# Tuning a nanobody against trimethylguanosine synthase

The nanobody covers a patch of trimethylguanosine synthase built from strands, neighbouring helices and a little loop, where aromatic and aliphatic side chains lie among charged ones.

Target sequence: MATPEKKSIVIDAFAGAGGNAIAFAQSTKWKRVYAIEKDPAILECAKHNAKIYGVEDKITWFQGDCFDILKNQLKDLAPYSVIFASPPWGGPGYRSNSVFNLSNMEPYSIETLYSEFSAFTTDMALFLPRTSDLRQLAALAKNGSKVMVMHYCMDGASKALCAYYGDLKFE

Starting nanobody: DVQLVESGGGVVQPGGSLRLSCVASGYTSDLFMMGWYRQAPGKEREKVAHIYTDGIAIYADSAKGRFTISRDESKNTVYLQMNSLRPEDTAAYYCRAQDSITGKDYWGQGTLVTVSS

Folding the sequences together gives this model.
């Protein structure tokens, strides 16, 4: 993931057990990883995993709601930060071969996620179902903004996609 | 329990310099932000500078160009280098630290800076 030169922080808004935060911390691209998880038991697992991979000193953990933390603790860091989000997708509907309506994501629709994150920064990457409605993704990029969509593939088959907004580019 | 101890305050003439220090102890999780605030008599406490674990420093307009915040390699000590001091910089200066996990703020007891002839 390529970023504007001034942006040295990646925020993992839905850190879970730490998989993406650890991958970001293993990269030489990021000066600091800020990882947010609201479930304290899952957060403890993520911290343990980061210790196993030897990257605990590159990750700062936050316990809480990512929207609140972005508006409060991290507010002043927005000019230096990009958001990565692997949100929950909701029920099994995303697993079908039909186009998935991103407004049906639970607990947060794509519109809610984009609105909340773009108030902090428009430089965001969203990890979404492989069948995501690309028209919905394009519609979020208003007023000449661009979105880049890259499919994550394994064995020649798409498994997921990542939508890049703002000045973010796939590398 | 986190404790913050400030030092380096004193009396200085206009145009002079002071360096404030704040030492943190007793923390069990990451203090992702440390910073300086000040309060003049009869005024509200105001931000002077913040520094984050990645070394990014954010300054109030009144401090830009004259003050420099820094943090030592251990990250348990923060400094405020104050240059070109003016009488309006006279205040009690307080260290602040914020714990990322709990979101809790910690404050020192303050160190007095007096700028006068």
């Amino acid at each position: 993931m390529a970023t504007p030169e001034k942006k040295s922080i990646v925020i993992d808004a839905f850190a879970g057990a730490g998989g993406n935060a650890i991958a970001f911390a293993q990269s030489t691209k990021w000066k600091r990883v800020y990882a947010i998880e609201k479930d304290p038991a899952i957060l403890e697992c993520a911290k343990h995993n980061a210790k196993i991979y030897g990257v605990e000193d590159k990750i700062t953990w936050f316990q809480g709601d990512c929207f609140d933390i972005l508006k409060n603790q991290l507010k002043d860091l927005a000019p230096y930060s990009v958001i990565f989000a692997s949100p929950p997708w909701g029920g099994p509907g995303y697993r079908s071969n039909s186009v998935f309506n991103l407004s049906n994501m639970e607990p947060y629709s794509i519109e809610t996620l984009y609105s909340e994150f773009s108030a902090f920064t428009t430089d965001m990457a969203l990890f979404l179902p492989r069948t995501s409605d690309l028209r919905q993704l394009a519609a979020l990029a208003k007023n000449g903004s661009k979105v880049m969509v890259m499919h994550y593939c394994m064995d020649g088959a798409s498994k997921a996609l990542c939508a890049y907004y703002g000045d973010l580019k796939f590398e | 329990d986190v404790q913050l101890v400030e030092s380096g305050g004193g009396v200085v003439q206009p145009g002079g310099s002071l360096r404030l220090s704040c030492v943190a102890s007793g923390y069990t999780s990451d203090l992702f932000m440390m910073g300086w605030y000040r309060q003049a008599p009869g005024k509200e406490r105001e931000k002077v500078a913040h520094i984050y674990t990645d070394g990014i420093a954010i300054y109030a307009d009144s401090a830009k160009g004259r003050f420099t915040i820094s943090r030592d390699e251990s990250k348990n000590t923060v400094y405020l280098q104050m240059n070109s001091l003016r009488p309006e910089d006279t205040a009690a200066y307080y260290c602040r630290a914020q714990d990322s996990i709990t979101g809790k703020d910690y404050w020192g007891q303050g160190t007095l800076v007096t700028v006068s002839s």

Numbering runs sequentially along each chain and follows no antibody scheme. Every structure and outcome here is computed, and none is measured in a lab.

At the start, binder F32 in CDR1 rests against target F62 and Q73. CDR2 spans target I9, K31, R32, D76, L77 and Y80, while CDR3 meets target W61 and F62. Each mutant is made from the baseline, the best design so far, and compared with it. Substitutions carry forward only when their mutant becomes the baseline.

## D30Q and Y52R

Problem: What happens when D30Q in CDR1 accompanies Y52R in CDR2?

Solution: Predicted affinity is far lower, with no reliable binding pose. Binder D30 only grazes target T60, whereas Y52 lies against target L77. Placing a charge beside that leucine may be the cost, though the substitutions are not separated.

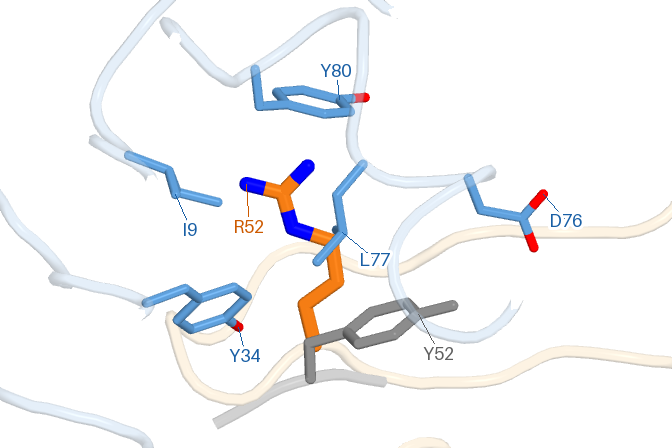
Y52R laid onto the baseline pose, with the old side chain gray, the new one orange, and target I9, Y34, D76, L77 and Y80 blue. The close-ups each come from a single predicted structure, whose polar contacts are dashed; the discussion ignores those that don't recur across predictions.

## D54P and S100V

Problem: How do D54P in CDR2 and S100V in CDR3 fare together?

Solution: The predicted effect is strongly negative, and the pose becomes uncertain. In the baseline, the binder D54 backbone hydrogen-bonds to target K31, and binder S100 to the target W61 backbone. Proline restricts the backbone and valine lacks a hydroxyl, so either bond could suffer.

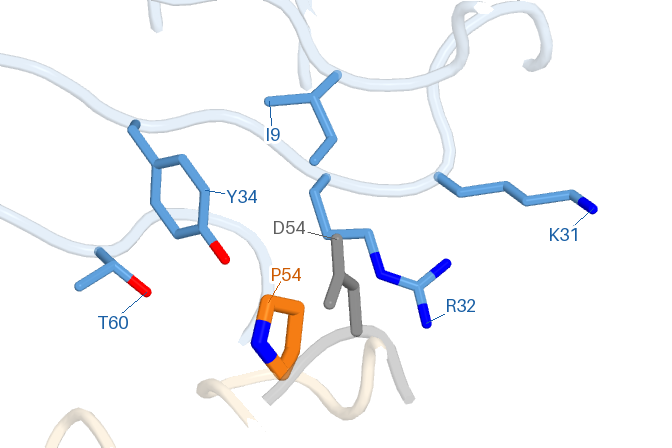
D54P with target I9, K31, R32, Y34 and T60.

## Y52W and I101W

Problem: What do two tryptophans, Y52W in CDR2 and I101W in CDR3, do?

Solution: They lower predicted affinity. Binder W52 keeps target L77 and adds D76, while binder residue 101 leaves target W61 for L43, E44 and K47. Touching more residues need not mean fitting better.

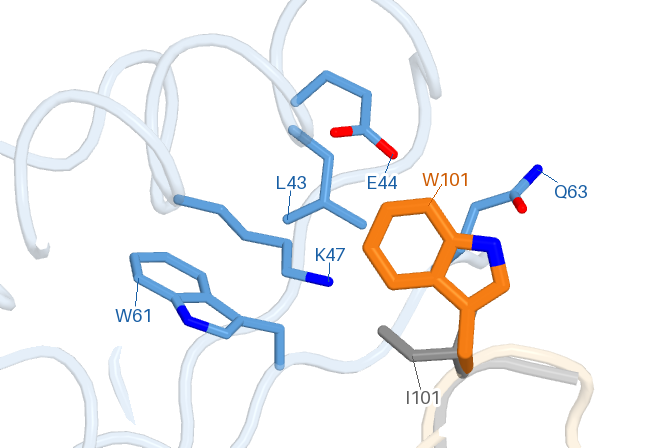
I101W with target L43, E44, K47 and W61.

## K104R

Problem: Does K104R in CDR3 make a difference?

Solution: Predicted affinity is about the same, and the baseline stays. The positive charge is preserved, and neither side chain holds a steady contact with the target.

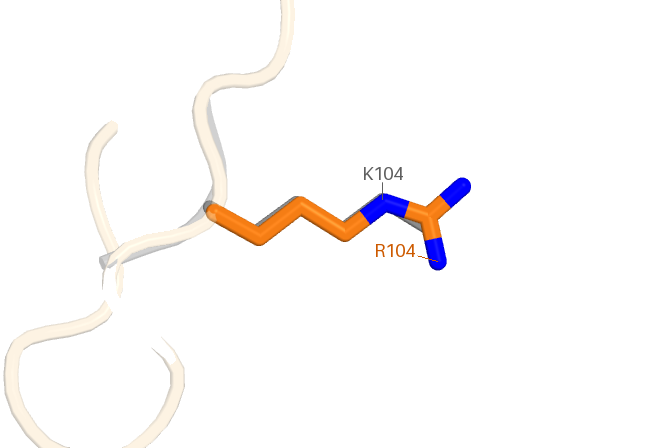
K104R, with no target residue near enough to draw.

## Y52L

Problem: What follows when Y52L trades an aromatic ring for a branched chain?

Solution: Predicted affinity is much lower, and the nanobody cannot be placed with confidence. Leucine is still hydrophobic, so the contact with target L77 may depend on tyrosine's shape or hydroxyl too.

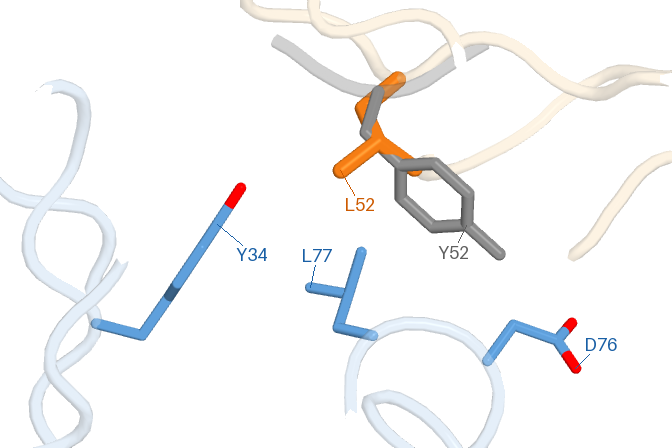
Y52L with target Y34, D76 and L77.

## F32S and S100F

Problem: What if CDR1 and CDR3 exchange side chains through F32S and S100F?

Solution: The predicted effect is negative, with no dependable pose. The mutant gives up both the ring lying on target F62 and Q73 and the hydroxyl bonded to the target W61 backbone. Either loss could matter.

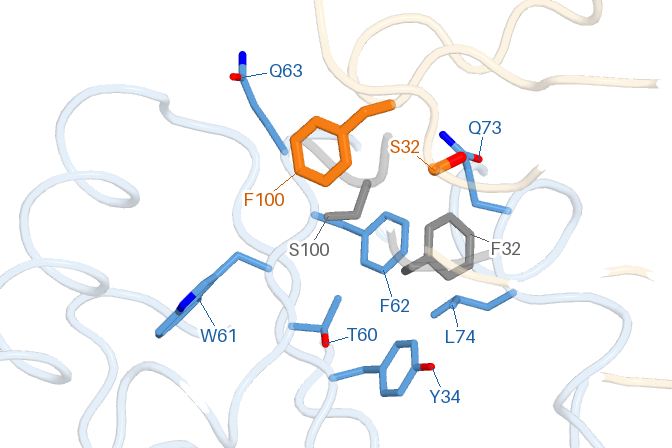
F32S and S100F with target W61, F62 and Q73.

## I101G

Problem: How does the design respond when I101G removes a CDR3 side chain?

Solution: The predicted effect is roughly neutral, so isoleucine stays. It leans on target W61, whereas glycine only brushes W61 and Q63, suggesting that this packing contributes little.

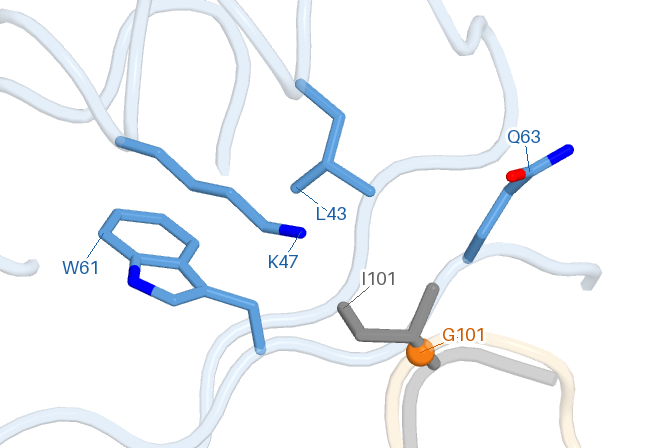
I101G with target L43, K47, W61 and Q63.

## S100N

Problem: What comes of S100N, which replaces a hydroxyl with an amide?

Solution: Predicted affinity hardly changes, and serine stays. Asparagine preserves the bond to the target W61 backbone and the packing on F62, and adds a backbone hydrogen bond to target Q73. Other contacts come and go, including a loss between binder I101 and target W61, and the changes may cancel.

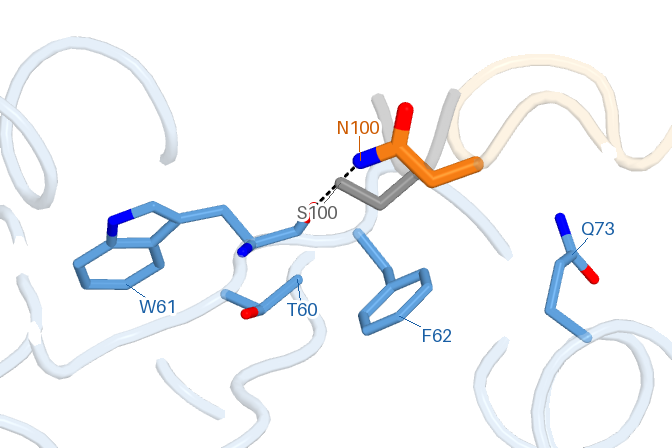
S100N with target T60, W61, F62 and Q73.

## I58R

Problem: What is the effect of I58R in CDR2?

Solution: It is predicted to be strongly negative, leaving the pose unresolved. Binder I58 sits against target D76 and Y80. Arginine could in principle pair with the aspartate, but compact hydrophobic packing appears to suit this spot better.

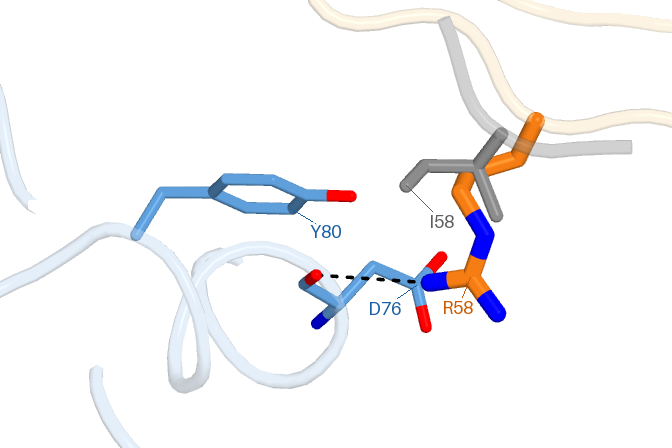
I58R with target D76 and Y80.

## S29P

Problem: Does S29P in CDR1 change anything?

Solution: Predicted affinity is higher, and this mutant becomes the baseline. Neither residue steadily touches the target, and binder D54 loses its packing against target K31, so contacts do not explain the gain. Proline may stiffen the loop in a useful shape.

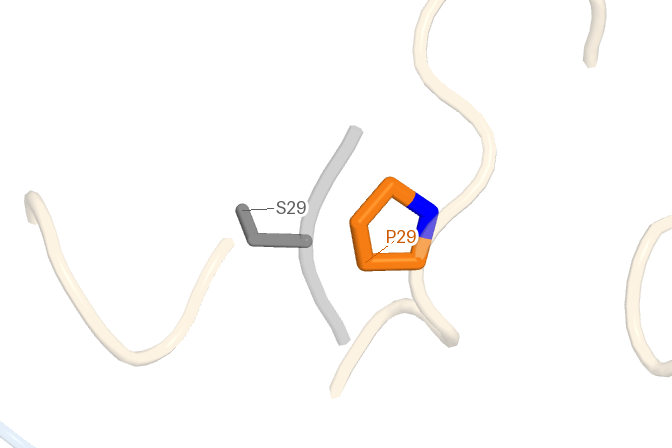
S29P, with no target residue near enough to draw.

## D54L

Problem: What happens when D54L makes a CDR2 acid hydrophobic?

Solution: Predicted affinity is lower. Aspartate rests on target R32, and leucine also reaches target I9 and K31. Despite other new contacts, binder I58 loses target Y80, so the added bulk may shift the loop.

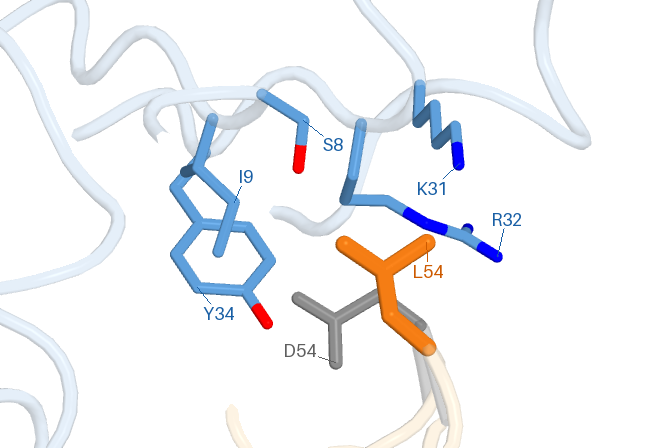
D54L with target S8, I9, K31 and R32.

## Y52E

Problem: How does Y52E, which adds an acid to CDR2, fare?

Solution: The predicted effect is large and negative, and no trustworthy pose emerges. The ring against target L77 is gone, and a negative charge near target D76 probably adds repulsion.

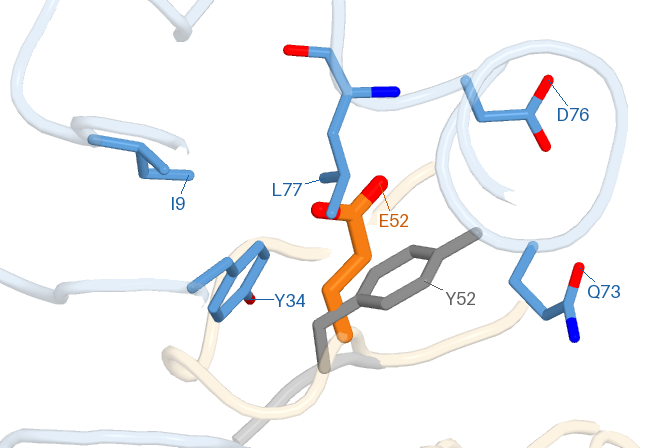
Y52E laid onto the baseline pose, with target Y34, Q73, D76 and L77.

## D54A and Q98R

Problem: What results from D54A in CDR2 together with Q98R in CDR3?

Solution: The predicted effect is positive, and both join the baseline. Binder residue 54 trades target R32 for packing on I9 and a backbone hydrogen bond to Y34. Binder T53 now meets target R32 and hydrogen-bonds to Y34 and T60, although binder I58 loses target Y80. Binder residue 98 still only skims target Q73, and now N72. Alanine may let CDR2 settle closer, but neither substitution can be credited alone.

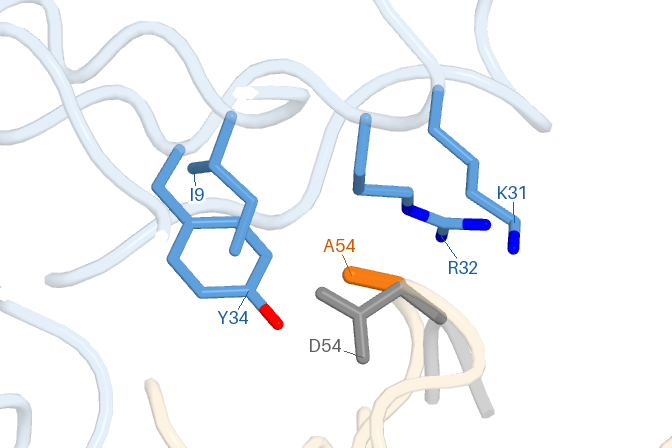
D54A with target I9, K31, R32 and Y34.

## F32Y

Problem: What does adding a hydroxyl to CDR1 through F32Y do?

Solution: It gives higher predicted affinity and is carried forward. The ring stays on target F62 and Q73, while binder A54 gains target R32 and binder I101 gains target Q63. The hydroxyl shows no hydrogen bond here, so a subtle change in seating may be responsible.

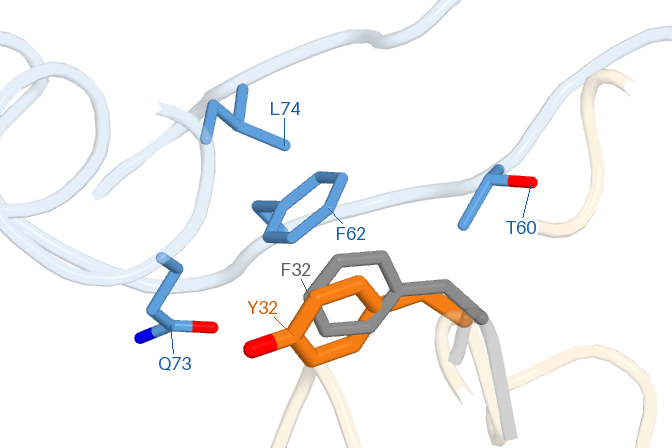
F32Y with target T60, F62, Q73 and L74.

## Y52W and S100N

Problem: How do Y52W and S100N behave in combination?

Solution: Predicted affinity is far lower. Binder W52 touches target L74 as well as L77. Binder N100 retains target W61 and F62 but lacks the baseline's backbone-to-backbone bond with Q63, and binder I101 loses target W61 and Q63. Since S100N alone is neutral on an earlier baseline, tryptophan is the likelier cause, though this is unproven.

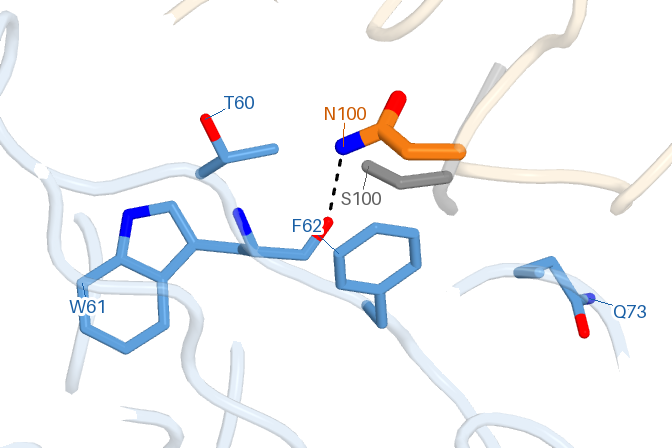
S100N with target T60, W61, F62 and Q73.

## T53D

Problem: What follows when T53D places an acid in CDR2?

Solution: Predicted affinity is higher, making this the new baseline. Aspartate keeps threonine's packing on target R32 and side-chain hydrogen bonds to Y34 and T60, and adds a salt bridge to R32, a plausible source of the gain. Binder Y32 also bonds to the target Q73 backbone, while CDR2's backbone bonds to target Y34 disappear.

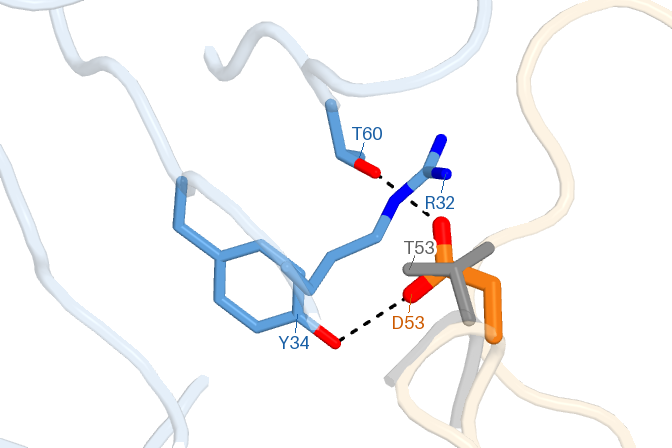
T53D with target R32, Y34 and T60.

## D53G

Problem: What if D53G removes that side chain?

Solution: The predicted effect is strongly negative, so aspartate stays. Glycine loses the salt bridge to target R32 and the hydrogen bonds to Y34 and T60, and scarcely reaches Y34 at all. This supports reading the polar network as an anchor.

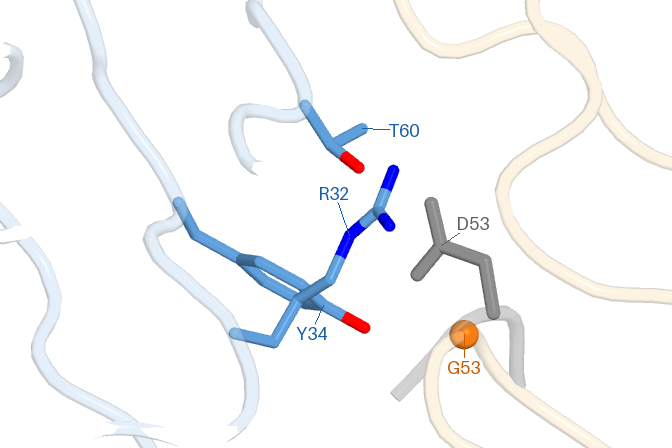
D53G with target R32, Y34 and T60.

## The resulting design

The best design carries S29P, F32Y, T53D, D54A and Q98R, and its predicted affinity is far higher than at the start, with a confidently modelled interface.

Final sequence: DVQLVESGGGVVQPGGSLRLSCVASGYTPDLYMMGWYRQAPGKEREKVAHIYDAGIAIYADSAKGRFTISRDESKNTVYLQMNSLRPEDTAAYYCRARDSITGKDYWGQGTLVTVSS

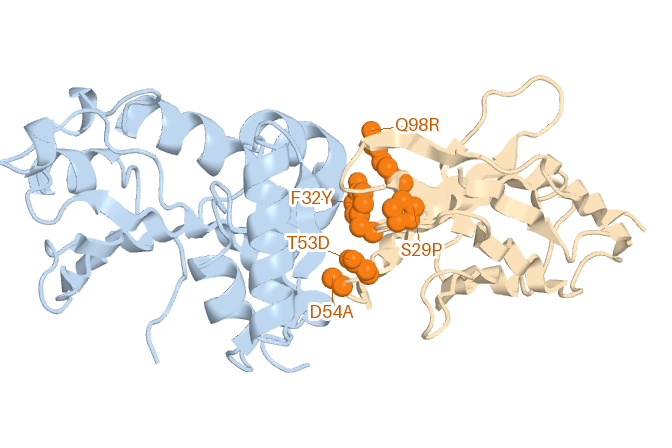
The final complex, with the target pale blue, the binder pale orange and side chains that differ from the start as orange spheres.

## What this target wants

The predictions favor an aspartate at binder position 53, facing target R32, Y34 and T60. They also favor two binder tyrosines: Y32 against target F62 and Q73, and Y52 against target L77, with a hydrogen bond to target D76 in the final model.

Binder I56 and I58 supply hydrophobic packing around target Y80, and binder position 100 appears to need a small polar side chain that bonds to the target W61 backbone. Proline is favored at 29, as is alanine at 54 when paired with arginine at 98. The final model also has salt bridges from binder D30 to target K47 and from binder K47 to target D76, neither tested alone.

The binder tolerates glycine at 101 and arginine at 104. The predictions argue against replacing its Y52, stripping the side chain from 53, or putting leucine at 54 or arginine at 58.